Engineer: The site on this BrnT family toxin is largely beta strand, bordered by helices and loops, with greasy and polar groups side by side. How can a nanobody cover that surface without burying polar groups that have no partner?

The target is: MIFEWNEAKRERVLTERGIDFLDLAASLFDGRAVITMPSRRGDEERFITIGLIEGRSFALVWVRRDEAIRLITARRARDGEERTYRTVHG

The starting nanobody is: QVQLVESGGGLVQAGGSLTLSCVASGRTSSILAMGWFRQAPGKEREFVAAIDWITGITNYADSVKGRFTISRDDAKNTVYLQMNSLKPEETAVYYCAASKIQISTPLIGIYSYWGQGTQVTVSS

Predicted structure:
Amino acid sequence: MIFEWNEAKRERVLTERGIDFLDLAASLFDGRAVITMPSRRGDEERFITIGLIEGRSFALVWVRRDEAIRLITARRARDGEERTYRTVHG
Amino acid sequence: QVQLVESGGGLVQAGGSLTLSCVASGRTSSILAMGWFRQAPGKEREFVAAIDWITGITNYADSVKGRFTISRDDAKNTVYLQMNSLKPEETAVYYCAASKIQISTPLIGIYSYWGQGTQVTVSS
Repeated sequence: MIFEWNEAKRERVLTERGIDFLDLAASLFDGRAVITMPSRRGDEERFITIGLIEGRSFALVWVRRDEAIRLITARRARDGEERTYRTVHG
Repeated sequence: QVQLVESGGGLVQAGGSLTLSCVASGRTSSILAMGWFRQAPGKEREFVAAIDWITGITNYADSVKGRFTISRDDAKNTVYLQMNSLKPEETAVYYCAASKIQISTPLIGIYSYWGQGTQVTVSS
């Protein structure tokens, strides 16, 4: 699996939210239980992957590229997203 | 919209093999999972196998593990089901399905796109 990202964006998200979304992506796509669903933004079809890391829930936003996943941003999961995750995975 | 077209069904002797194919067309970039389900006469449609379109992780019904293999060809937007050591009770219409949602546990309710089905008949 190949990741792409904007390095300045990665640094901003890390600084502002304490989340390195490259490390998060490596963890969320390691085979652990996740939910991925579409998230529309303008003309771009984005996806949100929700998963748990050490008891905390996170949301990773990404888009599909030919043979890669372009990482856009990351945040803590919203309450509704966490509830959806727990409904499916417990 | 996504359209799914199955092929490869037919008549085979018990213990034999078949390969099913399913080609996806339309807005295929939104697909996150593809899978196979089957429905025998008078029975509910049941899960057979699924593949995560991003990670390639596969999931199988217990009844087919070790005998069936799901695989994909990203360039052709095609998923395959290799079925070995077929049993008469596996006679059914086999449906290809696709989803814009991926969850680690296969659930029939997340699949929004369905093919027309292909008949597999396993004679004793």

Analyst: That depends on both shape and chemistry, and the starting design has no reliable predicted binding position. All structures and outcomes here are computed, and none has been tested at the bench. Numbering runs sequentially along each chain, with no antibody scheme. Each step mutates the nanobody baseline, meaning the best design so far.

Engineer: Would I101G, in CDR3, change how it binds?

Analyst: Yes, it is predicted to bind more weakly, so the start remains the baseline. Glycine removes a hydrophobic side chain and frees the backbone, but neither design settles into a credible complex, so contacts cannot explain the loss.

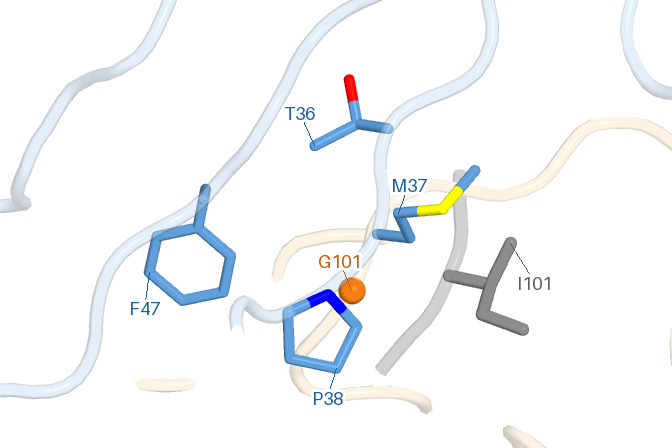
I101G is shown near target T36, M37, P38 and F47, with the old side chain gray, the new one orange and target residues blue. Dashes in these pictures mark polar contacts in a single prediction; the description keeps to bonds found in a majority of the models.

Engineer: Tighter or looser binding after W53S and T55V in CDR2?

Analyst: Tighter, by prediction, and both enter the baseline. A defined complex now appears. The backbone of binder S53 hydrogen-bonds to target R64, and V55 rests against target M1 and F29. Shedding tryptophan may let the loop approach, while valine swaps threonine's hydroxyl for a methyl suited to those greasy neighbors. Their contributions cannot be separated here.

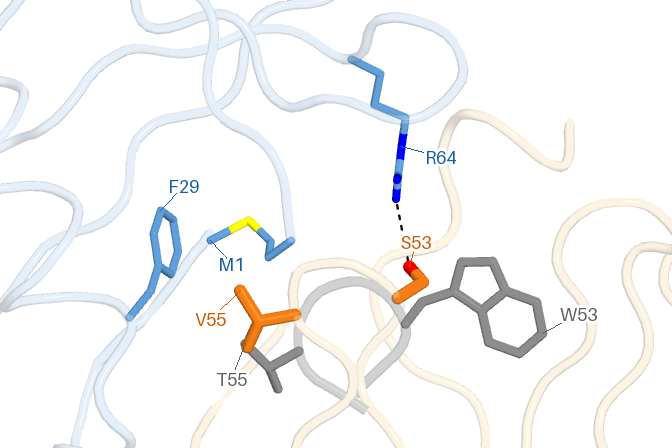
W53S and T55V are shown with target M1, F29 and R64.

Engineer: Explain briefly how L32I in CDR1, together with S53F, changes binding.

Analyst: The pair sharply erodes predicted binding and is dropped. Binder L32 lies against target T36 and F47, and S53 bonds to target R64, but the variant has no dependable placement. Restoring a large ring at 53 may crowd the loop, though isoleucine's different branching could also matter.

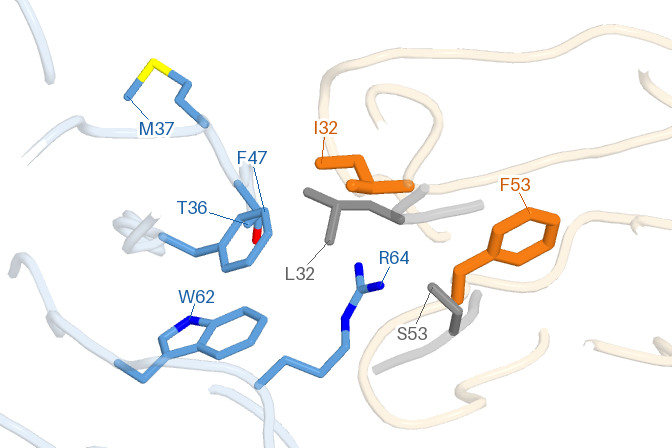
L32I and S53F are shown with target T36, M37, F47, W62 and R64.

Engineer: Would I31L in CDR1 and I103V in CDR3 make a difference?

Analyst: No, predicted binding is essentially the same, and the baseline stands. Binder residue 31 bonds to target R64 through its backbone, which leucine can do equally well. V103, like isoleucine, nestles against target I35 and V88. Binder I101 also picks up target I35, and L107 picks up target V88, without evident benefit.

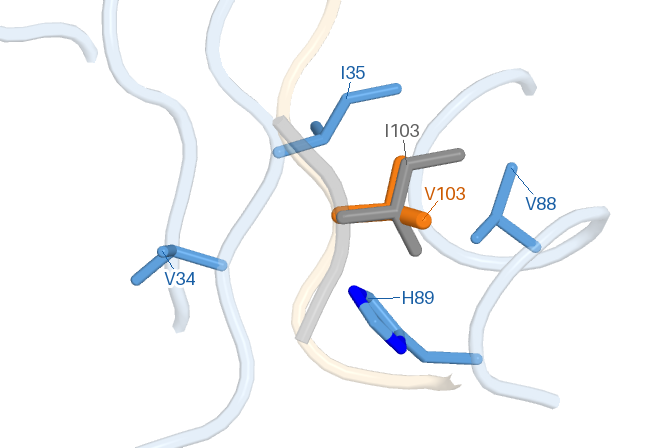
I103V is shown with target V34, I35, V88 and H89.

Engineer: Tighter or looser with V55Y and I103V?

Analyst: Much looser in the prediction, so neither is kept. The complex becomes uncertain, leaving no trustworthy contact from 55 to target M1 and F29, or from 103 to target I35 and V88. Since V103 is tolerated in the previous step, the likelier cause is tyrosine, which may be too large for valine's place.

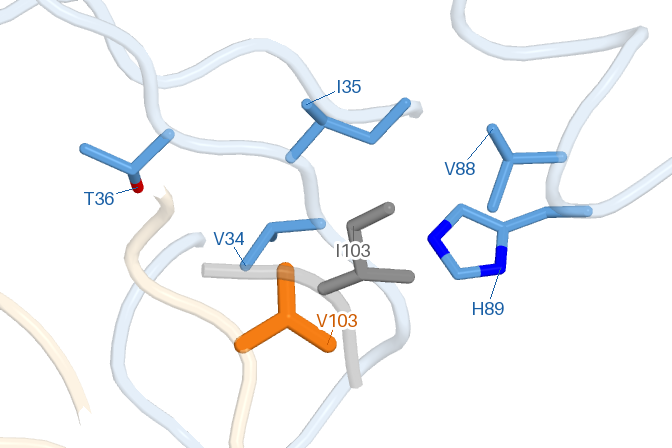
I103V, with the variant laid onto the earlier design's pose, is shown with target V34, I35, T36, V88 and H89.

Engineer: How does I57N in CDR2 affect binding?

Analyst: It greatly boosts predicted binding and joins the baseline. Isoleucine only grazes target F29 and G31. Asparagine grazes those and target D30, while over in CDR3, binder Q102 gains a hydrogen bond to target T36. An amide may suit this polar rim better than a hydrocarbon, though such light contacts do not fully explain the size of the gain.

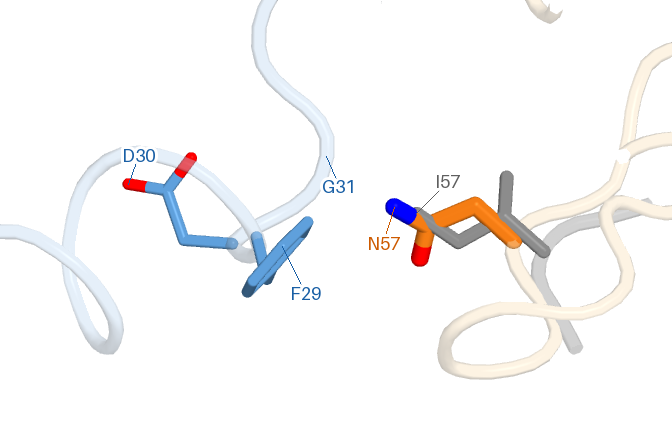
I57N is shown with target F29, D30 and G31.

Engineer: Would L32F alter binding?

Analyst: Yes, it is expected to bind far more weakly and is set aside. Leucine fits against target T36 and F47, whereas phenylalanine yields no convincing complex. As this mutation comes alone, the loss belongs to it. Both side chains are hydrophobic, so the ring's size or rigidity is the probable obstacle.

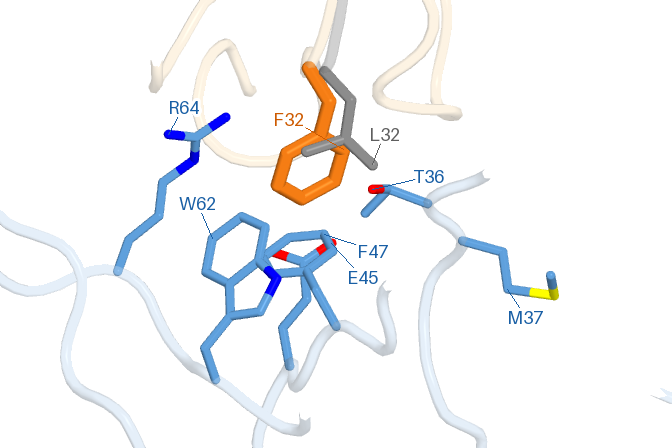
L32F, with the variant laid onto the earlier design's pose, is shown with target T36, M37, E45, F47, W62 and R64.

Engineer: Tighter or looser after I54L in CDR2 and K100R in CDR3?

Analyst: Far looser, as modelled, with no settled binding position, so the baseline holds. Binder I54 sits against target F29, T36 and W62, while K100 only brushes target P38. I suspect the more engaged position, since leucine branches farther from the backbone and may fit that aromatic patch poorly. The pair does not prove it.

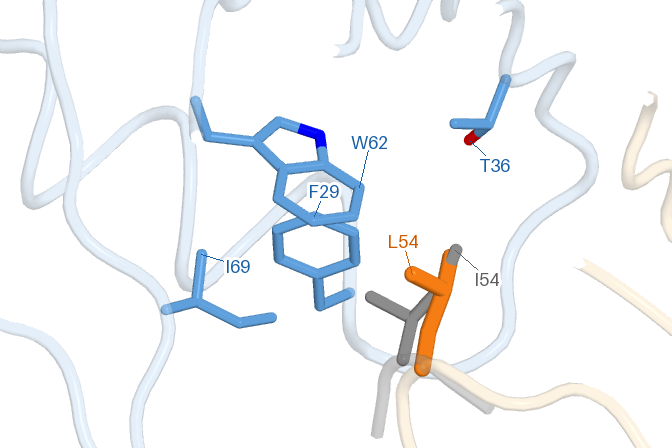
I54L is shown with target F29, T36, W62 and I69.

Engineer: Describe the effect of K100R with S104N, also in CDR3.

Analyst: They erode predicted binding and are not retained. R100 stays peripheral, skimming target T36 as well as P38. Serine 104 lies against target A33 and hydrogen-bonds to target V34, including backbone to backbone. Asparagine reaches the backbone of target G31, R32 and V34, but loses that pairing and the A33 contact.

Elsewhere, binder T105 loses its bond to target H89, while S53, I101 and Q102 gain contacts with target R64, I35 and T36, respectively. The new contacts apparently do not make up for the disturbed strand pairing.

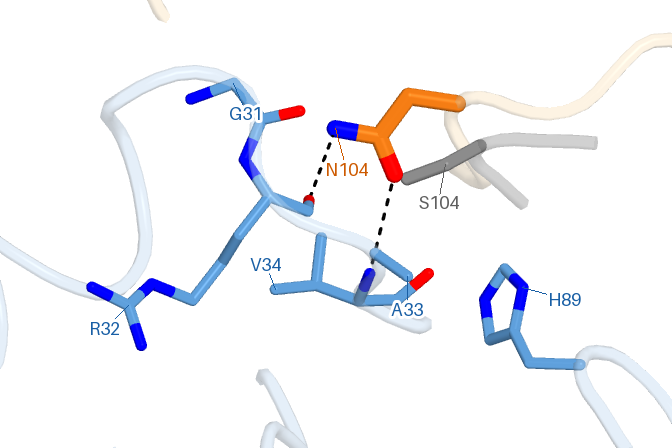
S104N is shown with target G31, R32, A33, V34 and H89.

Engineer: Would A33L in CDR1, with K100R, bind any differently?

Analyst: Yes, more strongly by prediction, and both are carried forward. Binder residue 33 has no lasting target contact as either alanine or leucine, and R100 just brushes target P38, as lysine does. The gains lie elsewhere: binder S53 adds a bond to target R64, and Q102 presses against target T36 and bonds to its backbone, although T105 gives up its bond to target H89. The mutations may shape the loops indirectly, but neither can take sole credit.

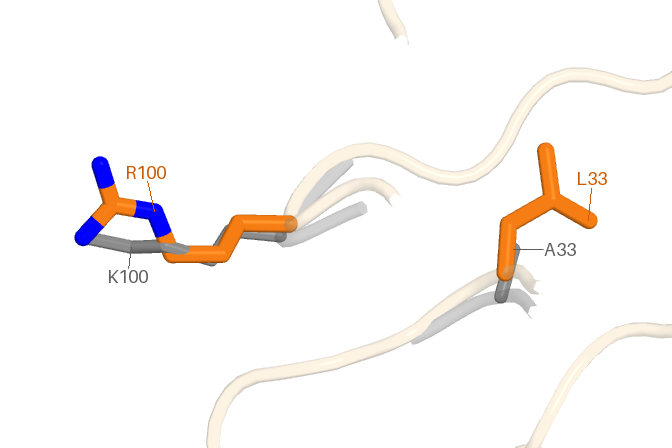
K100R and A33L are shown with no target residue close enough to be drawn.

Engineer: Tighter or looser following V55T and I103V?

Analyst: Looser, the prediction says, so the baseline is unchanged. T55 still meets target M1 and F29, V103 still meets target I35 and V88, and binder L107 gains V88. However, binder N57 loses a bond to the backbone of target F29, and Q102 loses its packing on target T36 and a bond to that residue's backbone. A hydroxyl beside greasy side chains plausibly costs something, though the mutations are not separated.

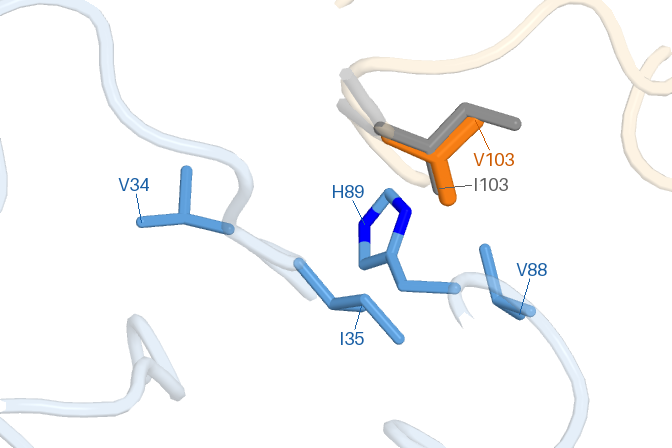
I103V is shown with target V34, I35, V88 and H89.

Engineer: What do I103V and T105V, both in CDR3, do to binding?

Analyst: They boost predicted binding and become part of the baseline. The partners stay the same: target I35 and V88 for 103, and target H89 for 105. Threonine no longer hydrogen-bonds to that histidine in the preceding baseline, so a methyl may serve better than its hydroxyl. That is an inference, because both positions change.

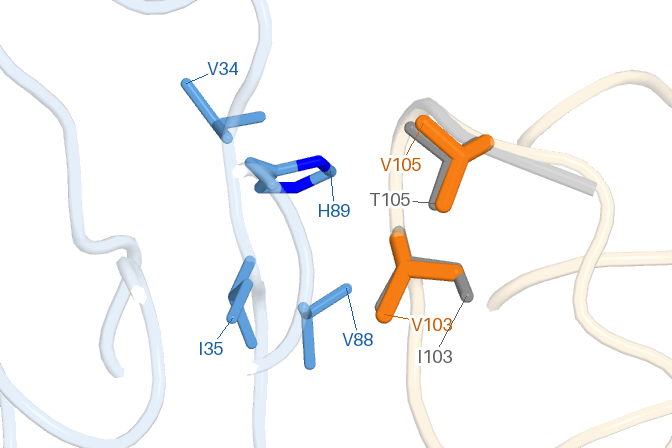
I103V and T105V are shown with target V34, I35, V88 and H89.

Engineer: Would I31L with S104A change the picture?

Analyst: Yes, predicted binding is far weaker, and both are discarded. Binder L31 keeps the backbone bond to target R64. A104 still touches target A33 but loses both kinds of hydrogen bond to target V34. Binder Q102 also loses packing and bonds at target T36, while L107 gains target V88. Given the earlier tolerance of I31L, serine's hydroxyl probably helps hold CDR3 along the strand.

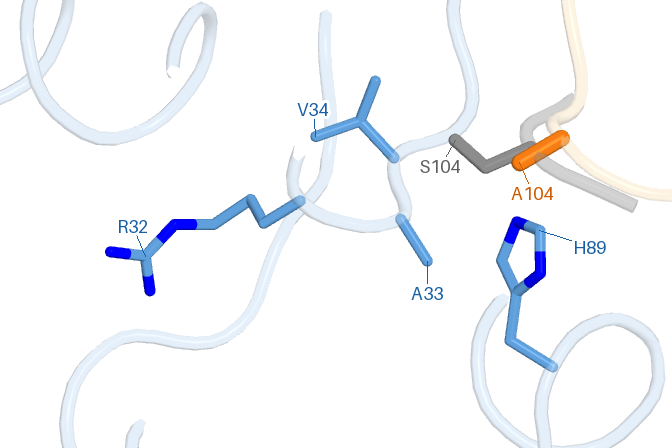
S104A is shown with target R32, A33, V34 and H89.

Engineer: Tighter or looser after S29F in CDR1 and Q102V?

Analyst: Much looser in the model, which can no longer place the nanobody reliably, so neither stays. Binder S29 offers its backbone to target R64, and Q102 holds target T36 through backbone pairing, further hydrogen bonds and packing. Valine lacks glutamine's reach and amide, and phenylalanine may crowd CDR1. Either could be responsible.

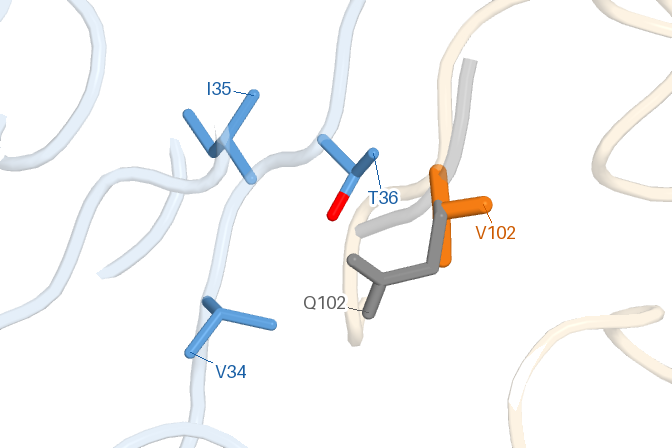
Q102V is shown with target V34, I35 and T36.

Engineer: Sum up how I101R and L107S, in CDR3, change binding.

Analyst: They severely erode predicted binding, and the baseline stays. I101 lightly touches target T36 and M37, whereas arginine lies more firmly against M37. S107 loses leucine's faint contact with target V88. These small shifts explain little, though making two hydrophobic positions polar might unsettle the loop.

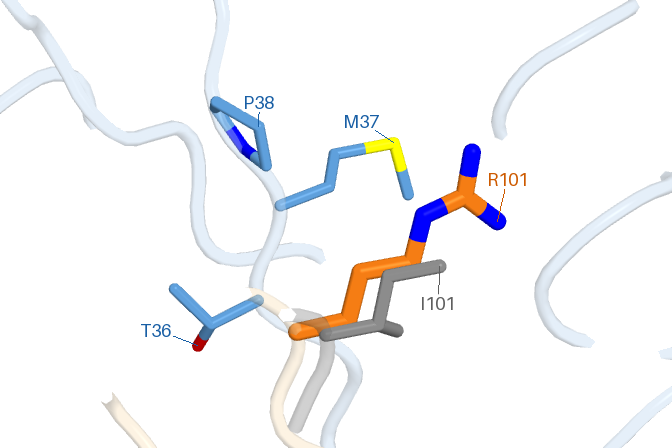
I101R is shown with target T36, M37 and P38.

Engineer: Would Q102W alone bind differently?

Analyst: Yes, far more weakly by prediction, and it is not adopted. Glutamine's network around target T36 gives way to an ill-defined complex. Tryptophan is bulky and cannot reproduce the amide's bonding. Valine lacks that amide too, which suggests this position needs a slender polar side chain.

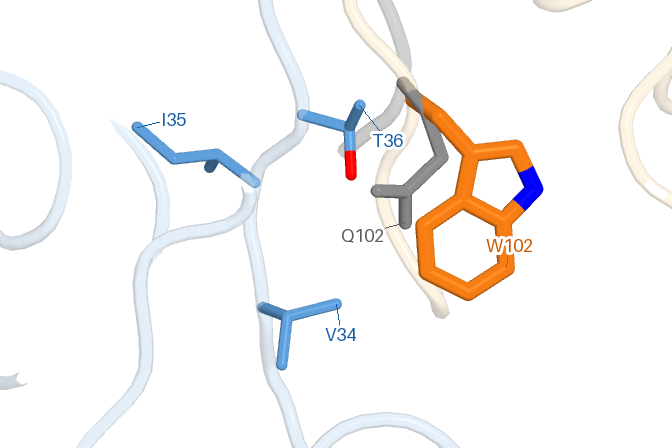
Q102W is shown with target V34, I35 and T36.

Engineer: Tighter or looser with N57S and S104T?

Analyst: Much looser, as computed, so both are left out. S57 loses asparagine's light touch on target F29 and G31. T104 preserves serine's contacts with target A33 and V34, yet binder Q102 loses its packing on target T36 and a bond to that backbone. Serine may be too short at 57, or threonine's extra methyl may nudge CDR3.

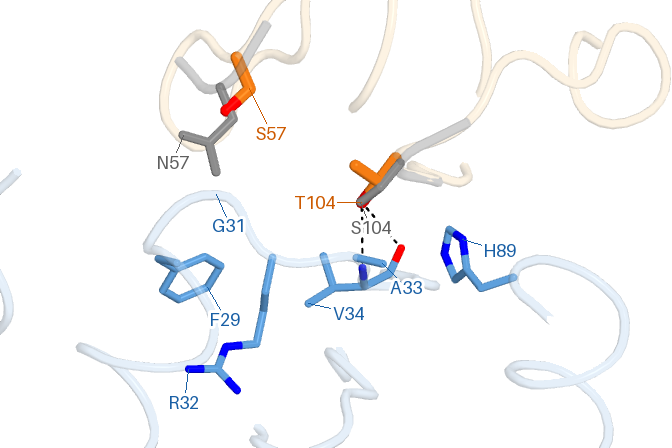
S104T and N57S are shown with target F29, G31, R32, A33, V34 and H89.

Engineer: How does I31D change binding?

Analyst: It strongly erodes predicted binding and is not kept. Binder I31 bonds to target R64 through its backbone. Aspartate might seem a natural partner for arginine, but no credible complex emerges. Since leucine preserves the bond, a hydrophobic side chain here may support the loop shape that presents that backbone.

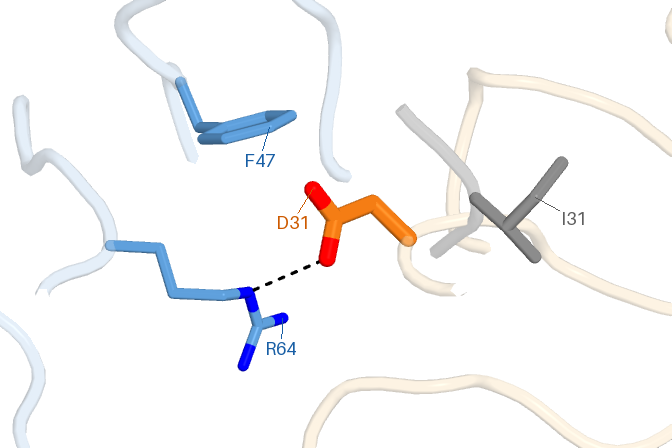
I31D is shown with target F47 and R64.

Engineer: Would S29D with L32F make a difference?

Analyst: Yes, binding is predicted to be far weaker, and the baseline holds. Neither binder S29's bond to target R64 nor L32's fit against target T36 and F47 can be traced in the uncertain complex. L32F is already damaging alone, so this says little about aspartate at 29.

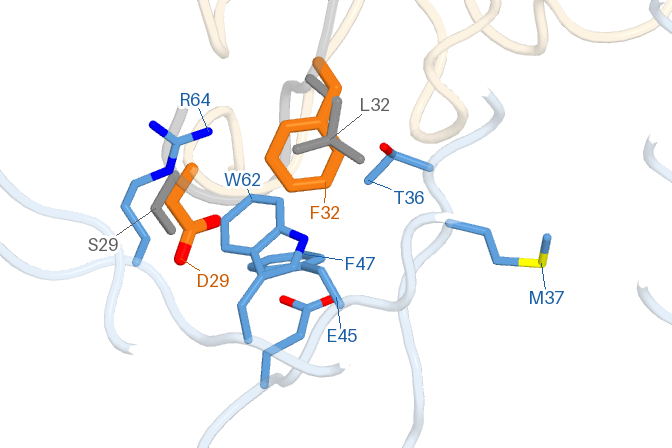
L32F and S29D are shown with target T36, M37, E45, F47, W62 and R64.

Engineer: Which design is best overall?

Analyst: The one carrying A33L, W53S, T55V, I57N, K100R, I103V and T105V. It is predicted to bind far better than the start, with a confidently modelled interface.

Its sequence is: QVQLVESGGGLVQAGGSLTLSCVASGRTSSILLMGWFRQAPGKEREFVAAIDSIVGNTNYADSVKGRFTISRDDAKNTVYLQMNSLKPEETAVYYCAASRIQVSVPLIGIYSYWGQGTQVTVSS

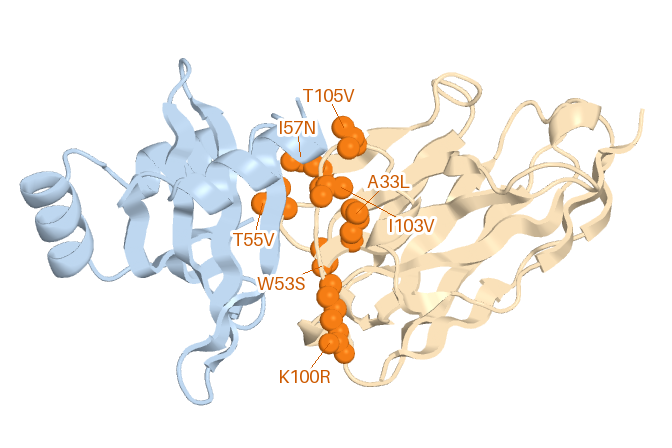
The whole final complex is shown with the target pale blue, the binder pale orange and side chains that differ from the start as orange spheres.

Engineer: What does this target want from a binder?

Analyst: The predictions favor a CDR3 paired along the target strand, with glutamine at 102 bonding to target T36 and serine at 104 bonding to target V34. Compact hydrophobic residues complete that stretch: V103 against target I35 and V88, and V105 against target H89.

They also favor aliphatic side chains on the neighboring hydrophobic surface, with binder L32 on target T36 and F47, I54 on target F29, T36 and W62, and V55 on target M1 and F29. Target R64 takes hydrogen bonds from the backbones of binder S29, I31 and S53, and asparagine suits the rim at binder position 57.

The clearest things to avoid are large rings at binder positions 32 and 102 and aspartate at 31. Paired mutations also argue, less directly, against rings at 53 and 55, reshaping I54, replacing S104, and making 101 and 107 polar.